The target was a putative gamma-glutamylcyclotransferase from Pseudomonadota.

Target sequence: MQNNDADALVNLRPENLFIYGSLAPGCPNHHIVDHIQGEWQPGTVEGYLVPKGWGAAMGFPGIVVTGSTKPKEKVKGMMLSSSQLRDNWAMLDDFEGEQYERIIVPVKLESGHIVDAYIYQIKPSK

Its site combined helical residues, including His31, Ile32, Met91, Asp94 and Phe95, with loop residues such as Pro28, Asn29, His35, Trp54, Ala57 and Met58. The starting design, a 66-residue minibinder, lay against this surface mainly through its first helix.

Starting sequence: SPQTQRLLNILATGLIFRYRVALRNPDASPEDIRAAKRRISEVFRELEPYPGFRERFRDHIPEFLE

Modelled complex:
Amino acid sequence: MQNNDADALVNLRPENLFIYGSLAPGCPNHHIVDHIQGEWQPGTVEGYLVPKGWGAAMGFPGIVVTGSTKPKEKVKGMMLSSSQLRDNWAMLDDFEGEQYERIIVPVKLESGHIVDAYIYQIKPSK
Amino acid sequence: SPQTQRLLNILATGLIFRYRVALRNPDASPEDIRAAKRRISEVFRELEPYPGFRERFRDHIPEFLE
């Protein structure tokens, strides 16, 4: 496999986004991601929900995974696996806004497998 | 590019939804409302050179691009 083939293979490799809020299938903002072709799998992330972020008033609190002393709990959501995510990160970052940051977390799938995925968490307090 | 316009259209549509949620939220501060509106205006300015922008967002332009 040549460098061009390796670059093309990397660009085609699926990335993962764990969605625990209003972007999920059947939720009010799913239209933000529904153009992204990919596979959806249910899963959980360890963190805790806070009444922060622009979605909290709609019933979609934000998650905190890092930077907290609070005990973590299992937060249910849906993981999107797609090779198209790399073309959409800038738009998704803009939509979520400055209250959130994108980090990588382990997601436990219903199969029991653990895979890394991006998640939008509430930026930790100092 | 046509892909850039598509992504900006999706973003603008989502931000308009987010803004209208903020307008109905009694706990939203005036600063939150202004910031949400300003983000839409910024995206509209990026969309303005693209063909089809004014037809797609005709009903929103007076509120966000004036």

All structures and binding effects here were computed, and would need confirming by experiment. Each design was compared with its parent, the best sequence up to that point. Substitutions always refer to the binder.

## Design 1: positions 6 and 15

Arg6→Met and Leu15→Met changed helix 1, where Arg6 grazed the target's His35 and Leu15 rested against its Phe95. In this binder, the pair reduced predicted binding. No reliable pose emerged, so the lost charge and the more flexible side chain at 15 both remained suspects.

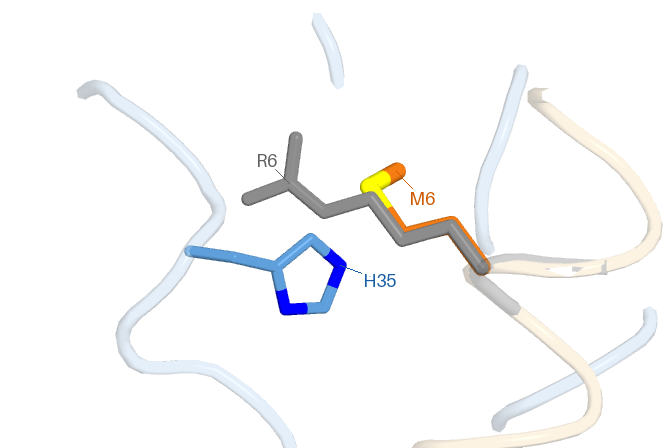
Arg6→Met is overlaid on the parent's pose near His35, with the old side chain gray, the new one orange and target residues blue. In every panel, a dashed line is a polar contact in that particular model; some don't hold up in repeat predictions, and the text doesn't count them.

## Design 2: positions 7 and 11

Leu7→Gln replaced a residue brushing the target's His35, Asp87, Asn88 and Met91, while Leu11→Phe replaced one packed against its Asp94 and Phe95. Together they weakened the modelled interaction and left the pose uncertain. A rigid ring may have fitted poorly at 11, though the polar glutamine could also have contributed.

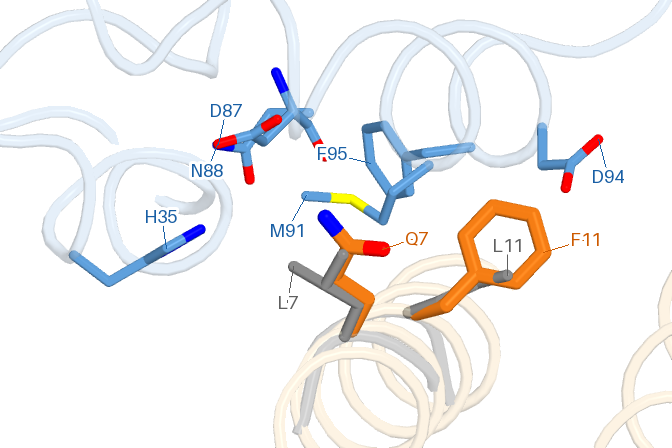
Leu11→Phe and Leu7→Gln are overlaid on the parent's pose near Met91, Asp94 and Phe95.

## Design 3: position 18

Arg18→Val removed a side chain that lay against the target's Trp54 and hydrogen-bonded to the backbone of its Phe95. What this did to predicted binding was weaken it, leaving no dependable pose. Valine probably lacked the reach for Trp54, and its side chain cannot donate a hydrogen bond.

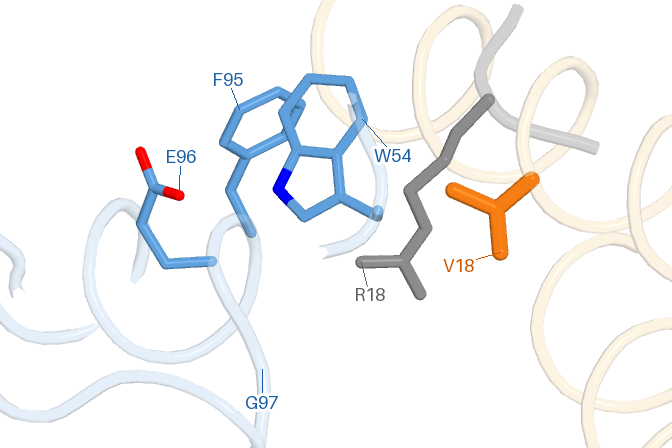
Arg18→Val is shown with Trp54 and Phe95.

## Design 4: positions 6 and 18

Arg6→Ser and Arg18→Ser shortened the arginine near the target's His35 and the one bridging its Trp54 and Phe95. Relative to the parent, they weakened the computed association, and the binder could not be placed with confidence. Serine is polar but probably too short to stand in for Arg18, although the two effects were not separated.

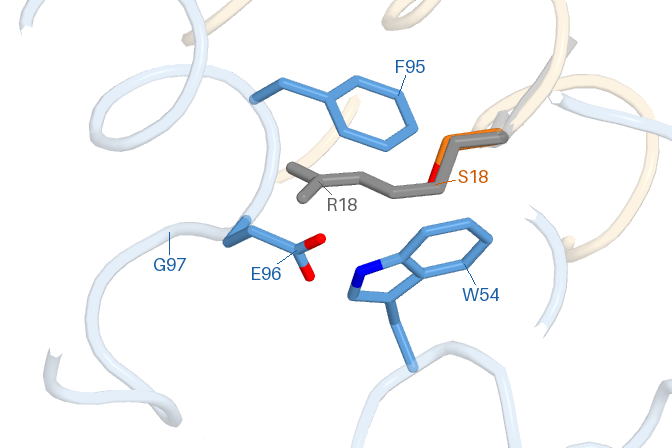
Arg18→Ser is overlaid on the parent's pose near Trp54 and Phe95.

## Design 5: positions 3 and 7

Gln3→Lys and Leu7→Phe altered light contacts, from Gln3 to the target's Asp87 and from Leu7 to its His35, Asp87, Asn88 and Met91. The pair appeared to impair predicted binding. Lysine might have paired with the aspartate, but no trustworthy pose showed this or explained the loss.

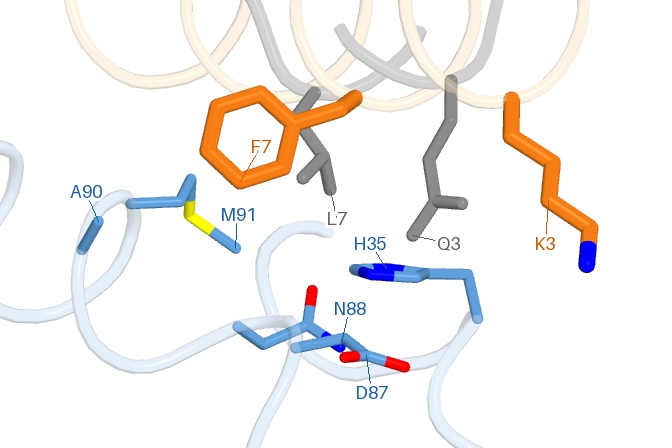
Leu7→Phe and Gln3→Lys are shown with His35, Asp87, Asn88 and Met91.

## Design 6: positions 15 and 39

Leu15→Phe enlarged a neighbor of the target's Phe95, and Arg39→Tyr replaced a helix 2 residue just reaching its Asp94. These substitutions reduced modelled binding, and the pose was unresolved. Crowding at 15 or losing a positive charge near the aspartate could have been responsible.

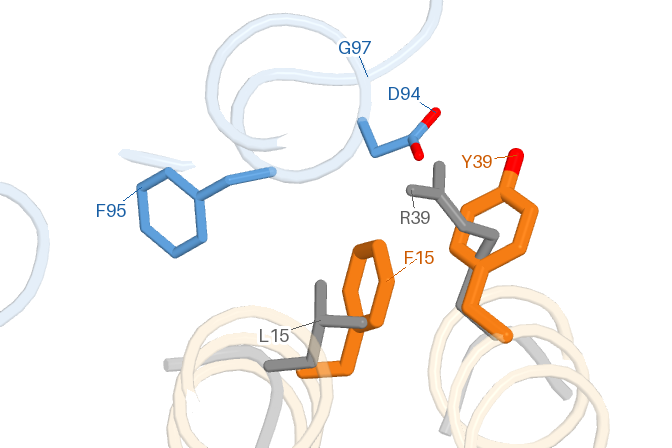
Arg39→Tyr and Leu15→Phe are overlaid on the parent's pose near Asp94 and Phe95.

## Design 7: positions 25 and 61

Asn25→Thr changed a loop residue resting on the target's Ala57, and Ile61→Leu a helix 3 residue with no lasting target contact. The thing to know about this pair is that it greatly strengthened the predicted interaction, making this design the parent. Thr25 still met Ala57, and Leu61 stayed off the interface, so contacts did not explain the gain. Threonine's methyl group may have suited the alanine, or leucine may have steadied the helix.

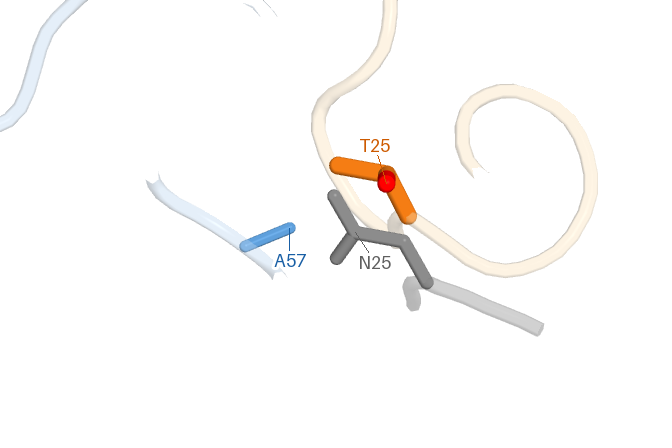
Asn25→Thr is shown beside Ala57.

## Design 8: positions 6 and 11

Arg6→Lys kept the charge beside the target's His35, while Leu11→Phe replaced a leucine now nestled against its Met91, Asp94 and Phe95. Their effect on computed binding was to weaken it sharply, with no reliable pose. Phe11 had now appeared in two weaker designs, suggesting a poor fit, though it was never tested alone.

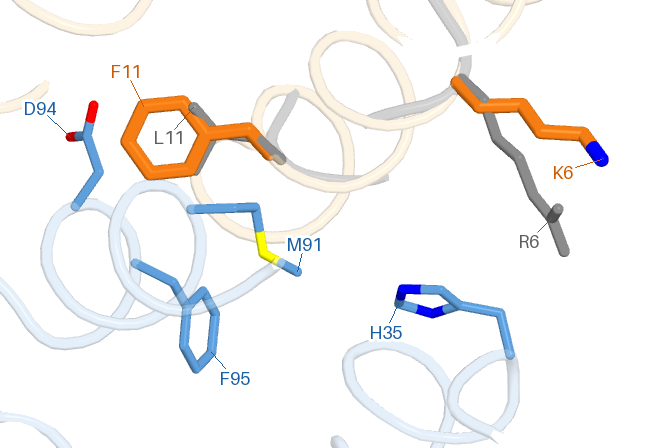
Leu11→Phe and Arg6→Lys are overlaid on the parent's pose near His35, Met91, Asp94 and Phe95.

## Design 9: position 17

Phe17→Ser removed a ring lying against the target's Asn29 and Met58. Relative to the parent, it left the predicted association about the same and was not carried forward. Ser17 only skimmed Asn29, but the binder's Leu15 and Arg18 gained packing against the target's Phe95, which may have compensated.

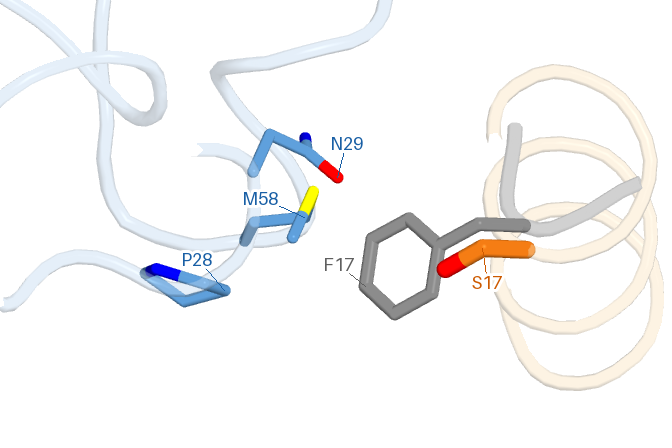
Phe17→Ser is shown with Pro28, Asn29 and Met58.

## Design 10: positions 3 and 13

Gln3→Arg and Thr13→Arg added positive charges to helix 1, where Gln3 now had no persistent target contact and Thr13 grazed the target's His31. The pair appeared to impair modelled binding severely. With the pose uncertain, neither arginine could be singled out.

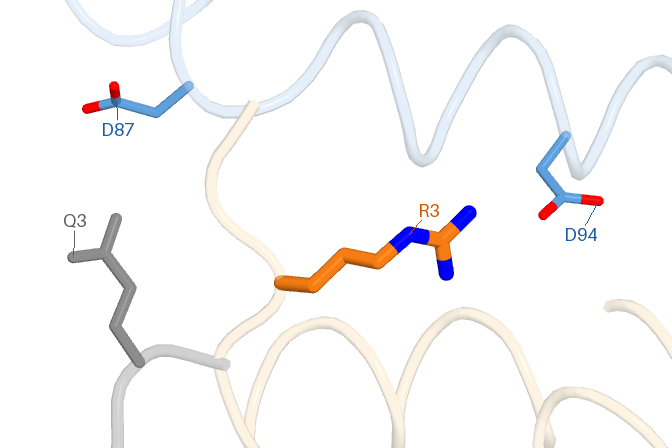
Gln3→Arg is overlaid on the parent's pose near Asp87 and Asp94.

## Design 11: positions 7 and 10

Leu7→Tyr enlarged a residue lightly touching the target's His35, Asp87, Asn88 and Met91, and Ile10→Gly removed a side chain seated on its Ile32, His35 and Met91. In this binder, they greatly reduced predicted binding, and no convincing pose remained. Glycine plausibly gave up hydrophobic packing and loosened the helix, while tyrosine may have added crowding.

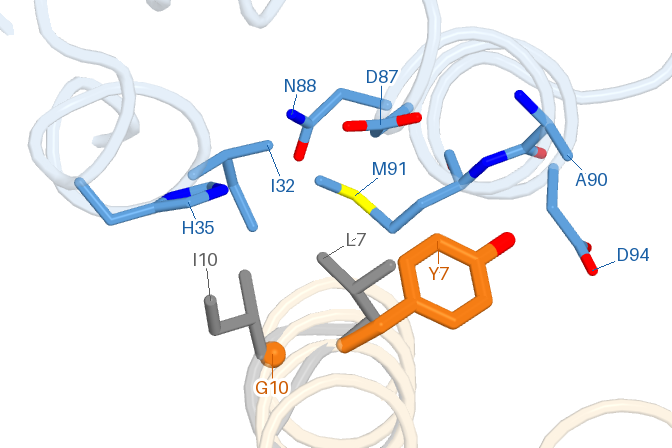
Ile10→Gly and Leu7→Tyr are overlaid on the parent's pose near Ile32, His35 and Met91.

## Design 12: positions 15 and 25

Leu15→Met changed a residue now only brushing the target's Asp94 and Phe95, and Thr25→Ser removed a methyl group from the residue on its Ala57. The pair markedly weakened the computed interaction and left the binder's placement unclear. Either might have mattered: Met15 had featured in a weaker design before, and Thr25 had arrived with a large predicted gain.

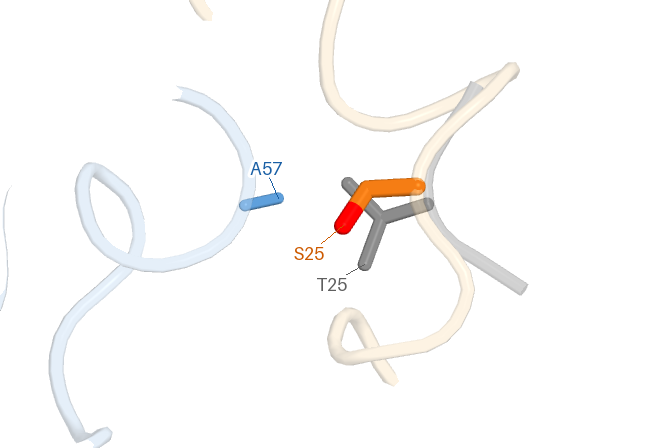
Thr25→Ser is overlaid on the parent's pose beside Ala57.

## Design 13: positions 13 and 22

Thr13→Arg replaced the residue skimming the target's His31, and Ala22→Thr one with no regular target contact. What they did to predicted binding was strengthen it greatly, and this design became the parent. Neither new residue held a steady contact, leaving the gain unexplained. Arg13 was also present in design 10, so Arg3 may have caused that loss, or Thr22 may have made the difference here.

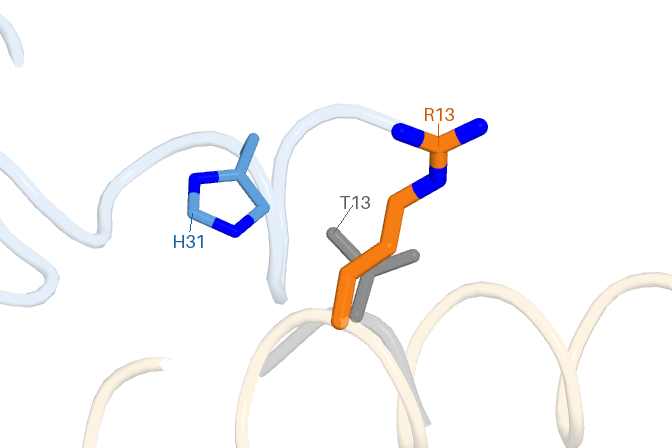
Thr13→Arg is shown near His31.

## Design 14: position 11

Leu11→Val shortened the side chain packed against the target's Met91, Asp94 and Phe95. Relative to the parent, it greatly weakened the modelled association, and no dependable pose was found. Valine branches close to the backbone and favors helices less than leucine. With the phenylalanine designs, this suggested that the patch needed leucine's shape as well as its hydrophobicity.

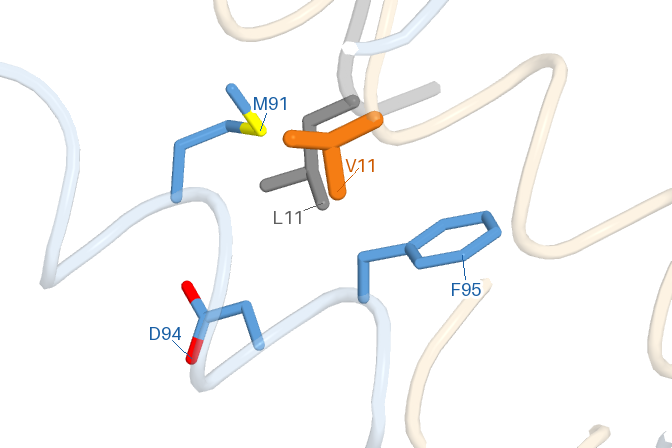
Leu11→Val is shown with Met91, Asp94 and Phe95.

## Design 15: position 21

Val21→Ala trimmed a helix 1 residue lying against the target's Trp54 and Met58. It appeared to improve predicted binding, and this design became the parent. Ala21 kept both contacts, while the binder's Arg13, Phe17 and Arg24 gained packing on the target's His31, Pro28 and Met58, respectively. The smaller side chain probably let the helix settle closer.

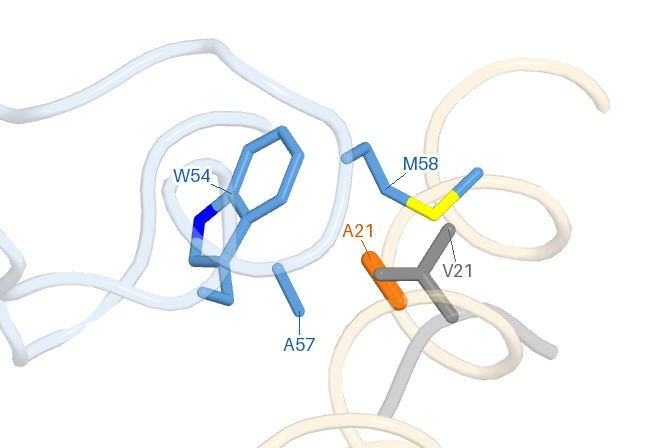
Val21→Ala is shown with Trp54, Ala57 and Met58.

## Design 16: positions 21 and 25

Ala21→Val and Thr25→Asn restored starting residues, where Ala21 sat on the target's Trp54 and Met58 and Thr25 grazed its Trp54 and Ala57. In this binder, the pair reduced computed binding. Asn25 packed on Ala57, but Val21 kept only Trp54, and the binder's Phe17 and Arg24 lost their hold on the target's Pro28 and Met58. This fitted the idea that valine propped the helix away, although Asn25 may have contributed.

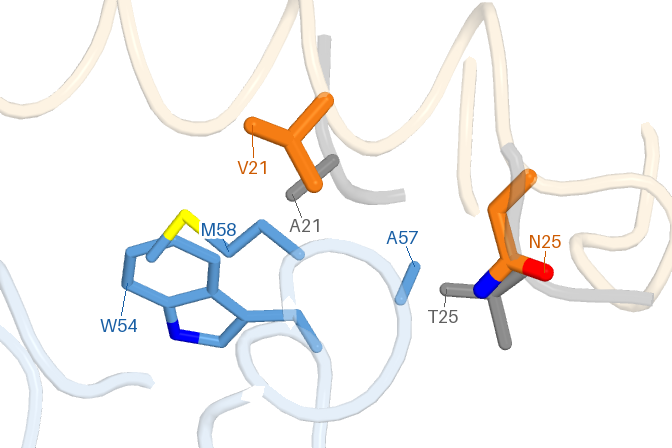
Ala21→Val and Thr25→Asn are shown with Trp54, Ala57 and Met58.

## What the target wants

Design 15 was the best overall, with a confidently modelled interface and far better predicted binding than the start. It carried Thr13→Arg, Val21→Ala, Ala22→Thr, Asn25→Thr and Ile61→Leu.

Final sequence: SPQTQRLLNILARGLIFRYRATLRTPDASPEDIRAAKRRISEVFRELEPYPGFRERFRDHLPEFLE

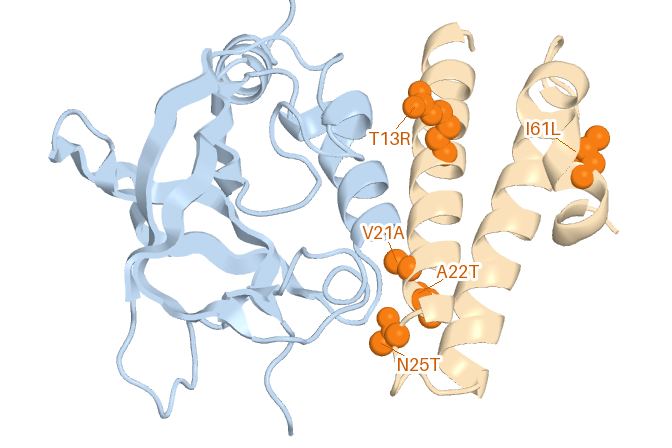
The final complex is shown with the target pale blue, the binder pale orange and the side chains that differ from the start as orange spheres.

The predictions favored an interface carried by helix 1. Single substitutions gave the clearest guidance: leucine at 11 against the target's Met91, Asp94 and Phe95; a small alanine at 21 against its Trp54 and Met58; and a long hydrogen-bond donor at 18, where arginine lay on Trp54 and bonded to the Asp94 and Phe95 backbone. Valine was disfavored at all three.

Paired substitutions more tentatively favored hydrophobic Ile10 against the target's Ile32, His35 and Met91, leucines at 7 and 15, Arg6 beside its His35, and Arg39, which formed a salt bridge with its Asp94 in the final model. Arg13 with Thr22, and Thr25 with Leu61, were supported only as pairs. Phe17 packed broadly, but had been replaceable in an earlier parent.

The predictions argued for avoiding aromatic rings at 7, 11 and 15, glycine at 10 and a positive charge at 3, though each was tested only alongside another change.